# Editing a nanobody against the lectin SML

The target was the L-rhamnose-binding lectin SML from Scomberomorus niphonius.

Target sequence: AVPTETTTTCDGNHVHRLSCDIGVISVQTALYGREDSETCIEGKSLQQISNTECSLLGAVDVLKSRCDGKKVCELSTNIFRPSDPCSDTYKYLQTKYNCFPAIYLVTCEHSVAHLHCDVGQVISVYNADYGRNDHTTCSYERVPSQIQNRDCSNPTSKVAESCSGKNNCTIEASNLVFGDPCVGIYKYLEVAYVCQYPSIV

Starting nanobody (numbered sequentially, like the target): QVQLQESGGGLVQAGGSLRLSCAASGYDFIFLVMGWYRQAPGKEREFVAAIIFRTTTKYADSVKGRFTISRDNAKNTVYLQMNSLKPEDTAVYYCAARELFGDDEVLYWGQGTQVTVSS

Nothing was measured in the lab; all structures and effects on binding were computed predictions.

## 1. R98E

After R98E, the binder was predicted to bind about as before, so the starting design stayed the baseline. In CDR3, Arg98 had only grazed target Gln196, Ile200 and Val201, while glutamate rested against Ile200. Other contacts were both gained and lost. Tolerance of a charge reversal suggested that the positive charge contributed little in this design.

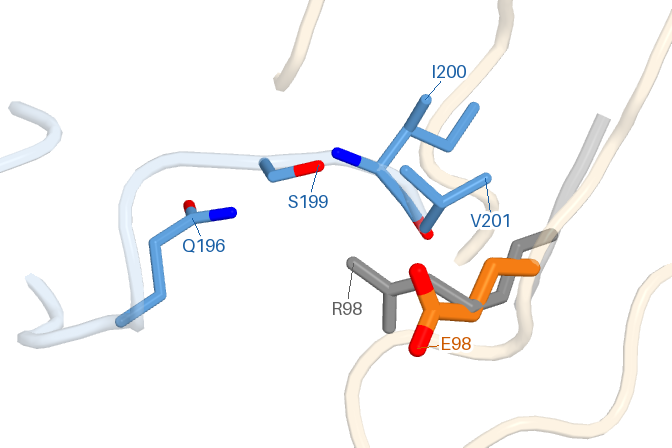
R98E with target Gln196, Ser199, Ile200 and Val201, showing the old side chain in gray, the new one in orange and the target in blue. The close-ups each come from a single predicted structure, whose polar contacts are dashed; some don't hold up in repeat predictions, and the text doesn't count them.

## 2. L100N

If tested, L100N should come out far behind the baseline, and it was dropped. Leu100 in CDR3 had lain against target Phe100 and Gln196; with asparagine, the binder could not be placed reliably. A polar amide was probably a poor substitute for leucine's hydrocarbon beside an aromatic ring.

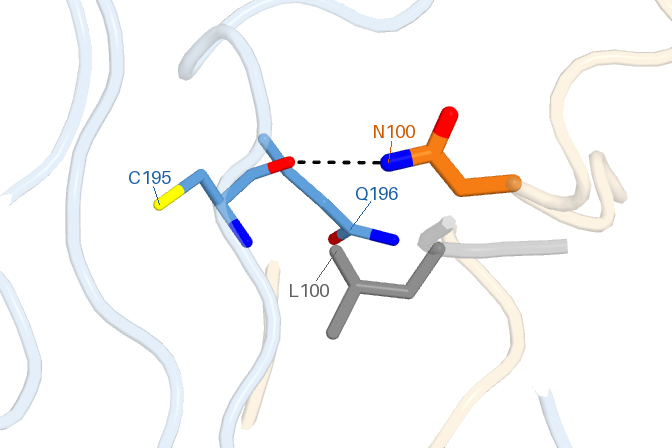
L100N with target Cys195 and Gln196, the old binder superimposed on the new pose.

## 3. F31Y, I52V and V106Y

F31Y, I52V and V106Y were predicted to render the binder slightly more potent at binding, and together became the baseline. In CDR1, Tyr31 kept the contact with target Phe100 but traded Ser26 and Asn98 for Val2 and Pro101. In CDR2, the shorter Val52 met target Ser124 instead of Gln196. CDR3 position 106 made no lasting contact in either form. No single edit could be credited.

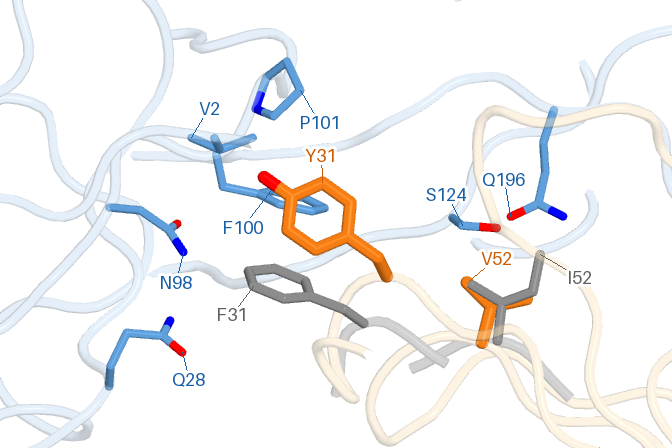
F31Y and I52V with target Val2, Asn98, Phe100, Pro101, Ser124 and Gln196.

## 4. F53L

After F53L, the binder was expected to hold about as tightly, and the baseline stood. In CDR2, leucine retained phenylalanine's contacts with target Phe100, Ser124 and Tyr126 but lost Val125 and Val194. Binder Arg54 gained a salt bridge to target Asp68 and a hydrogen bond to Asn127, which may have compensated. An aromatic ring seemed unnecessary here.

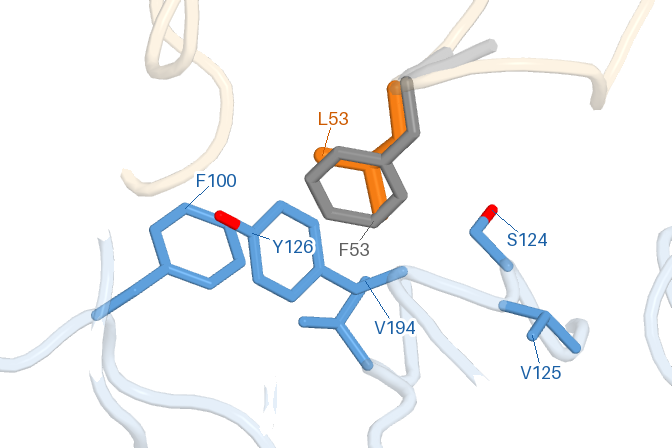
F53L with target Phe100, Ser124, Val125, Tyr126 and Val194.

## 5. F53Y, F101M and D104I

If tested, F53Y, F101M and D104I should fall far behind the baseline; none was kept. Binder Phe53 and CDR3's Phe101 had both touched target Phe100 and Val194, whereas binder Asp104 had no stable partner. The variant gave no trustworthy complex. Adding a hydroxyl to one ring or removing the other ring may have disturbed this hydrophobic cluster.

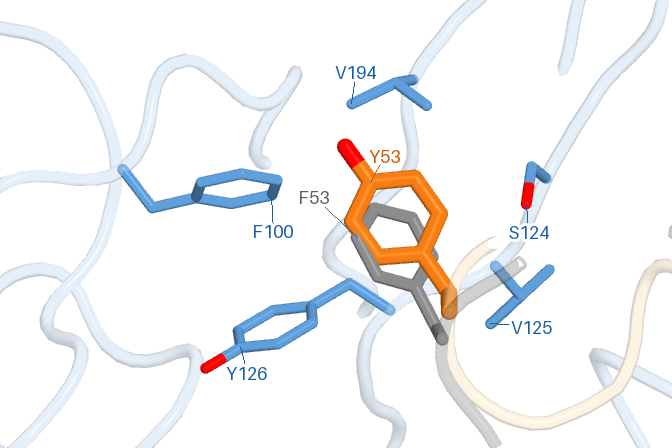
F53Y with target Phe100, Ser124, Val125, Tyr126 and Val194.

## 6. K58S

K58S rendered the modelled binder neither more nor less potent at binding, and was not adopted. Lys58 in CDR2 had brushed target Pro198 and Ser199, and serine brushed only Ser199. Binder Tyr37 and Arg54 gained hydrogen bonds without an overall benefit. The long, charged side chain appeared dispensable.

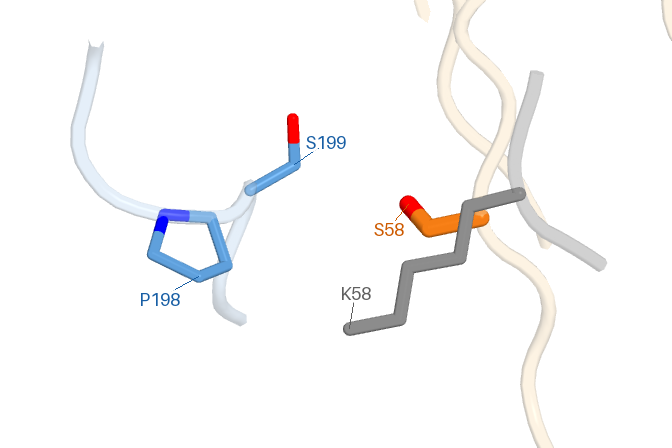
K58S with target Pro198 and Ser199.

## 7. A50L, F53A and A96F

After A50L, F53A and A96F, the binder was predicted to bind far more loosely, and the set was discarded. No dependable binding arrangement emerged. Alanine at binder position 53 removed a ring that had spanned target Phe100, Ser124 to Tyr126, and Val194. Binder Ala50 (CDR2) and Ala96 (CDR3) had just reached target Ile200, so enlarging them might also have caused crowding.

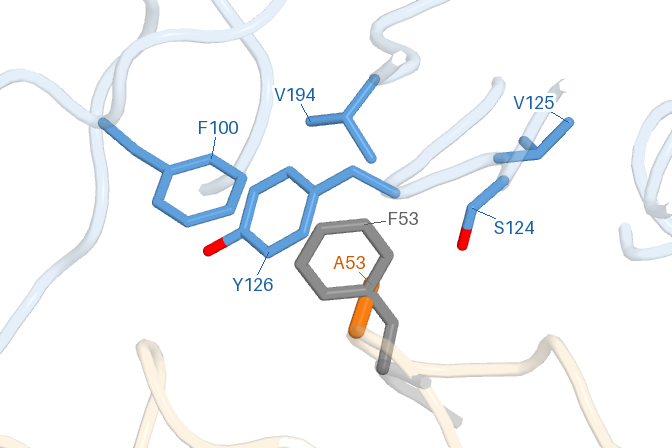
F53A with target Phe100, Ser124, Val125, Tyr126 and Val194.

## 8. V52I, F53L and K58N

If tested, V52I, F53L and K58N should come out ahead, and these CDR2 edits entered the baseline. The restored Ile52 touched target Gln196 as well as Ser124, to which its backbone hydrogen-bonded. Binder Leu53 again lost target Val125 and Val194. Binder Asn58 settled against target Pro198 and bonded to its backbone, while binder Tyr31 gained a hydrogen bond to target Asn98. Since F53L alone had been neutral, the gain probably came from the other edits or the combination.

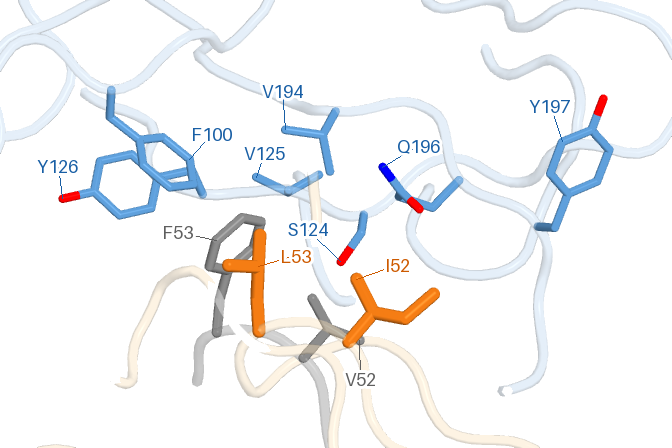
F53L and V52I with target Phe100, Ser124, Tyr126, Val194 and Gln196.

## 9. L53F, T56Y and N58D

L53F, T56Y and N58D were predicted to render the binder less potent at binding, and were rejected. Binder Phe53 recovered its wider contacts. However, Tyr56 exchanged threonine's hydrogen bonds to target Ser124 and the Ile123 backbone for contact with Ser164, Gly165 and Ile200. Binder Asp58 met target Ile200 and lost the Pro198 backbone bond, plausibly because a carboxylate cannot donate one. The lost hydrogen bonds may have outweighed the added packing.

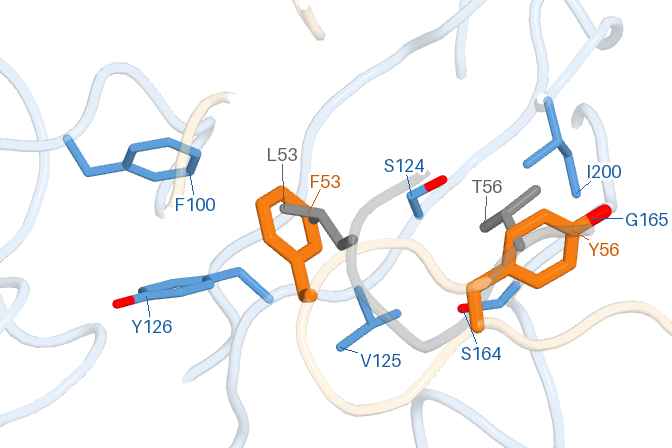
L53F and T56Y with target Phe100, Ser124, Tyr126, Ser164, Gly165 and Ile200.

## 10. I52L, F101V and E105Y

After I52L, F101V and E105Y, the computed binding was much looser, so the baseline was retained. Binder Ile52 had engaged target Ser124 and Gln196, and binder Phe101 had covered target Phe100, Pro101 and Val194. CDR3's Glu105 had no persistent contact. The variant's placement was uncertain, leaving altered branching at 52 and the missing ring at 101 as possible causes.

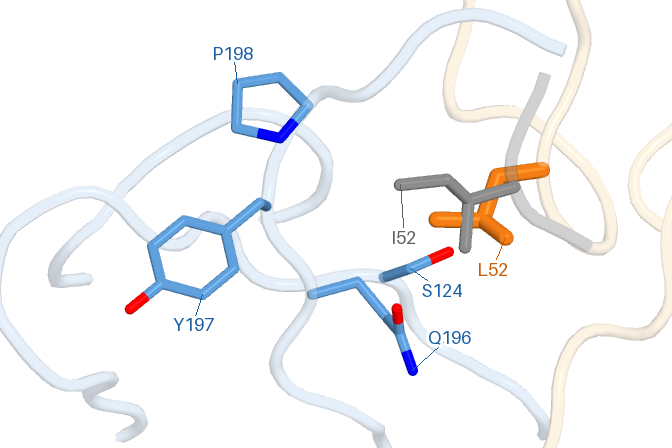
I52L with target Ser124, Gln196, Tyr197 and Pro198.

## 11. T56G

If tested, T56G should trail the baseline, and it was set aside. Glycine lost Thr56's hydrogen bonds to target Ile123 and Ser124, bonding instead to Ser199 through its own backbone. Binder Ile52 also let go of target Ser124. Threonine's small, hydroxyl-bearing side chain probably helped hold CDR2 against this strand, consistent with step 9.

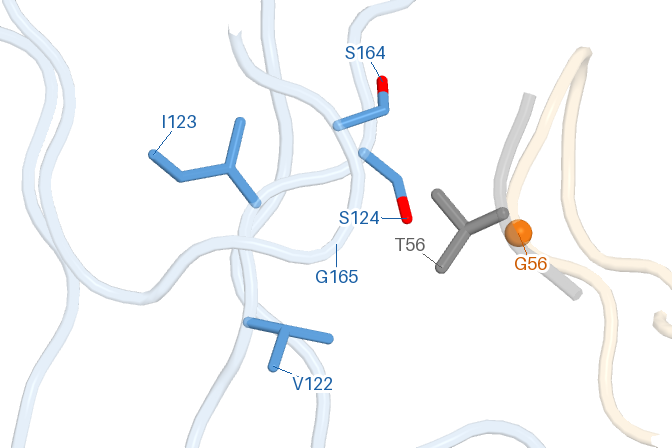
T56G with target Val122, Ile123, Ser124, Ser164 and Gly165.

## 12. A97I and R98L

A97I and R98L were predicted to render the binder far less potent at binding, and neither was kept. In this baseline's CDR3, Arg98 had hydrogen-bonded to target Gln196 and leaned on Ile200, which binder Ala97 only skimmed. No credible complex was obtained. Given the earlier tolerance of Glu98, lost polarity at 98 or added bulk at 97 seemed a likelier cause than lost positive charge.

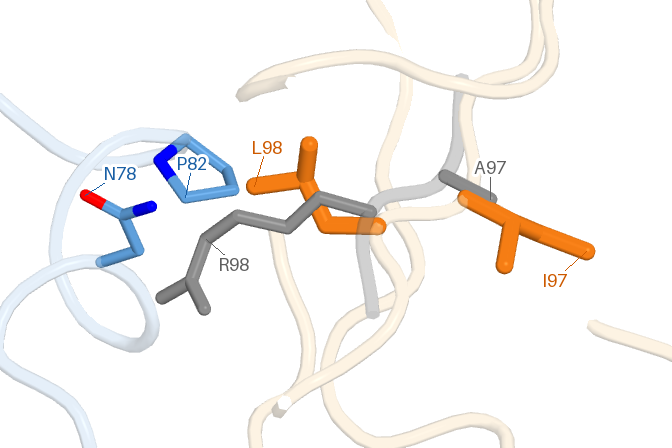
R98L and A97I with target Asn78 and Pro82, the old binder superimposed on the new pose.

## 13. A50T

After A50T, the binder was expected to bind slightly tighter, and the edit joined the baseline. Ala50 in CDR2 had lightly touched target Ile200, and threonine reached Pro198 too, just as lightly. These faint contacts did not clearly explain the gain.

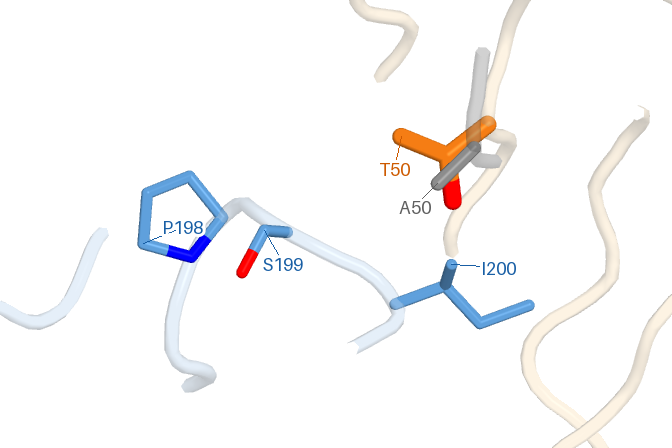
A50T with target Pro198, Ser199 and Ile200.

## 14. Y31F and L53F

If tested, Y31F and L53F should come out behind the baseline; both were dropped. Without the hydroxyl, binder Phe31 still touched target Asn98 but lost the hydrogen bond to it, along with the Pro101 contact. Binder Phe53 gained target Val194 but lost Phe100, and binder Ile52 and Thr55 lost hydrogen bonds to target Ser124. Step 4 pointed toward position 31 as the cause, though on a different baseline.

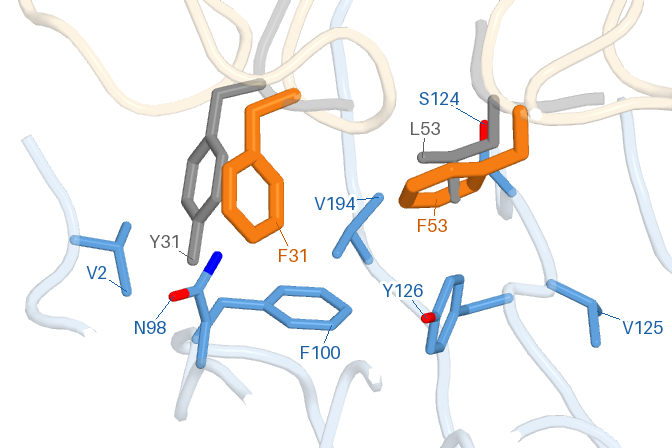
L53F and Y31F with target Val2, Asn98, Phe100, Ser124, Tyr126 and Val194.

## 15. A96F, L100N and L107F

A96F, L100N and L107F rendered the modelled binder far less potent at binding, leaving the baseline unchanged. In CDR3, Leu100 had contacted target Phe100 and Gln196, while binder Leu107 lay against target Ile200 and Val201, and binder Ala96 grazed Ile200. The variant had no well-defined position on the target. L100N alone had been very damaging in step 2, so the other edits could not be judged.

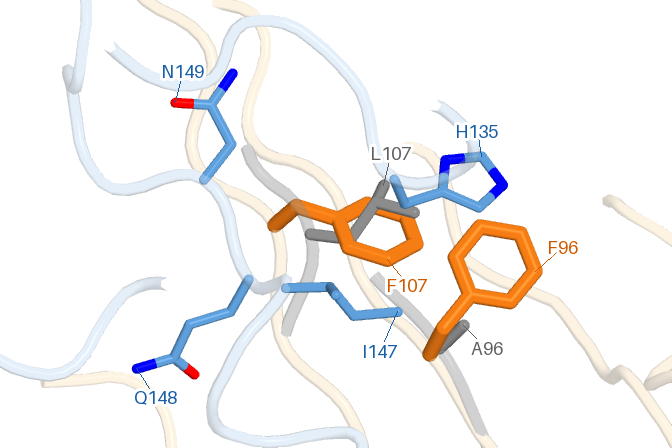
L107F and A96F with target His135, Ile147, Gln148 and Asn149, the old binder superimposed on the new pose.

## 16. V33M, G35L and A96Y

After V33M, G35L and A96Y, the binder was predicted to bind more loosely, and the baseline held. These small CDR1 and CDR3 residues had all made marginal contact with target Ile200. Their larger replacements pressed against the target from Pro198 to Ile200, but binder Thr55 lost its contacts with target Ser124, Val125 and Ala160. Filling this space may have pushed CDR2 out of position.

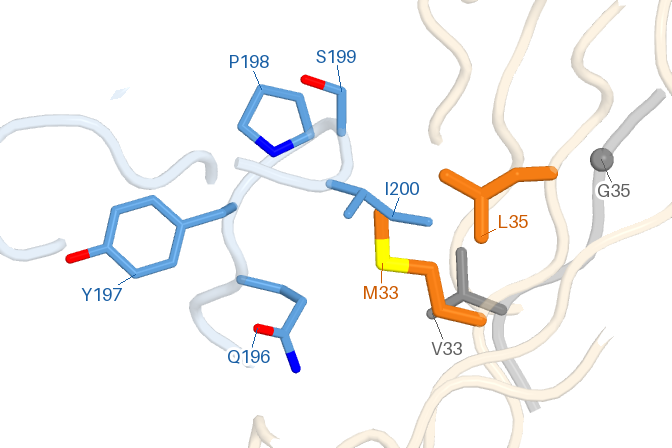
V33M and G35L with target Gln196 through Ile200.

## 17. Y31W and T55V

If tested, Y31W and T55V should come out ahead of the baseline, and both were kept. Binder Trp31 stayed on target Phe100, gave up Val2, Asn98 and Pro101, and reached Tyr126 and Ser26, hydrogen-bonding to the latter. In CDR2, Val55 kept target Ala160 but lost threonine's hydrogen bonds to Ser124, Val125 and Ser164.

The whole binder shifted. Its Asp28 gained a hydrogen bond to target Ser26 and its Arg54 to the target's Tyr126 backbone, while its Leu100 left target Phe100. The broad indole may have suited the aromatic surface, and valine the nonpolar Ala160, but their effects were not separated.

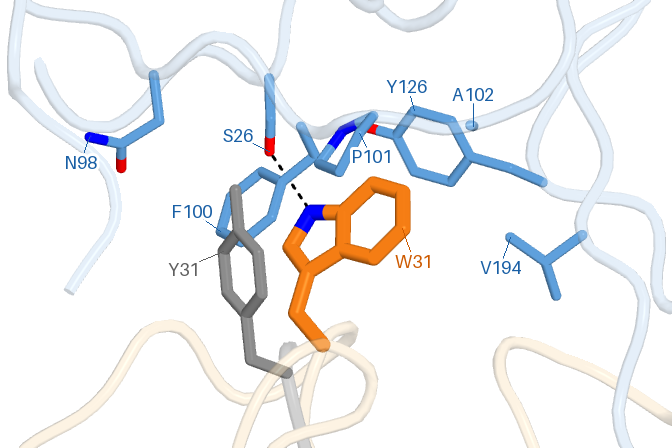
Y31W with target Ser26, Asn98, Phe100, Pro101 and Tyr126.

## The final design

Step 17 gave the best design, predicted to bind far better than the start and with a confidently modelled interface. It carried F31W, A50T, F53L, T55V, K58N and V106Y.

Final sequence: QVQLQESGGGLVQAGGSLRLSCAASGYDFIWLVMGWYRQAPGKEREFVATIILRVTTNYADSVKGRFTISRDNAKNTVYLQMNSLKPEDTAVYYCAARELFGDDEYLYWGQGTQVTVSS

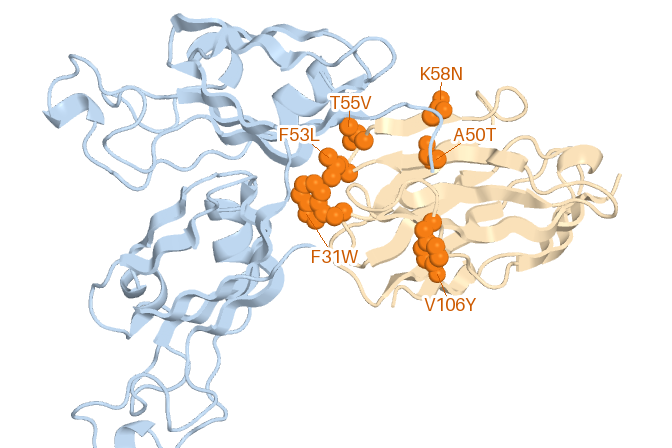
The final complex, with the target pale blue, the binder pale orange and side chains that differ from the start as orange spheres.

## What the predictions favored

The predictions favored hydrophobic cover over target Phe100, Tyr126, Val194 and Gln196. In the binder, this came from a hydrogen-bonding aromatic at 31, isoleucine at 52, leucine at 53 and 100, and phenylalanine at 101. Compact polar residues complemented it, with binder Thr56 bonding to target Ser124 and binder Asn58 to the target's Pro198 backbone. Binder Val55 sat against target Ala160, while binder Val33, Tyr37, Thr50, Arg98 and Leu107 surrounded the target's terminal Val201.

The clearest things to avoid in the binder were asparagine at 100 and glycine at 56, each tried alone. Combined edits also argued, less directly, against alanine at 53, removing the ring at 101, and bulky residues at 33, 35, 50, 96 or 97, where the target's C-terminal tail appeared to need room.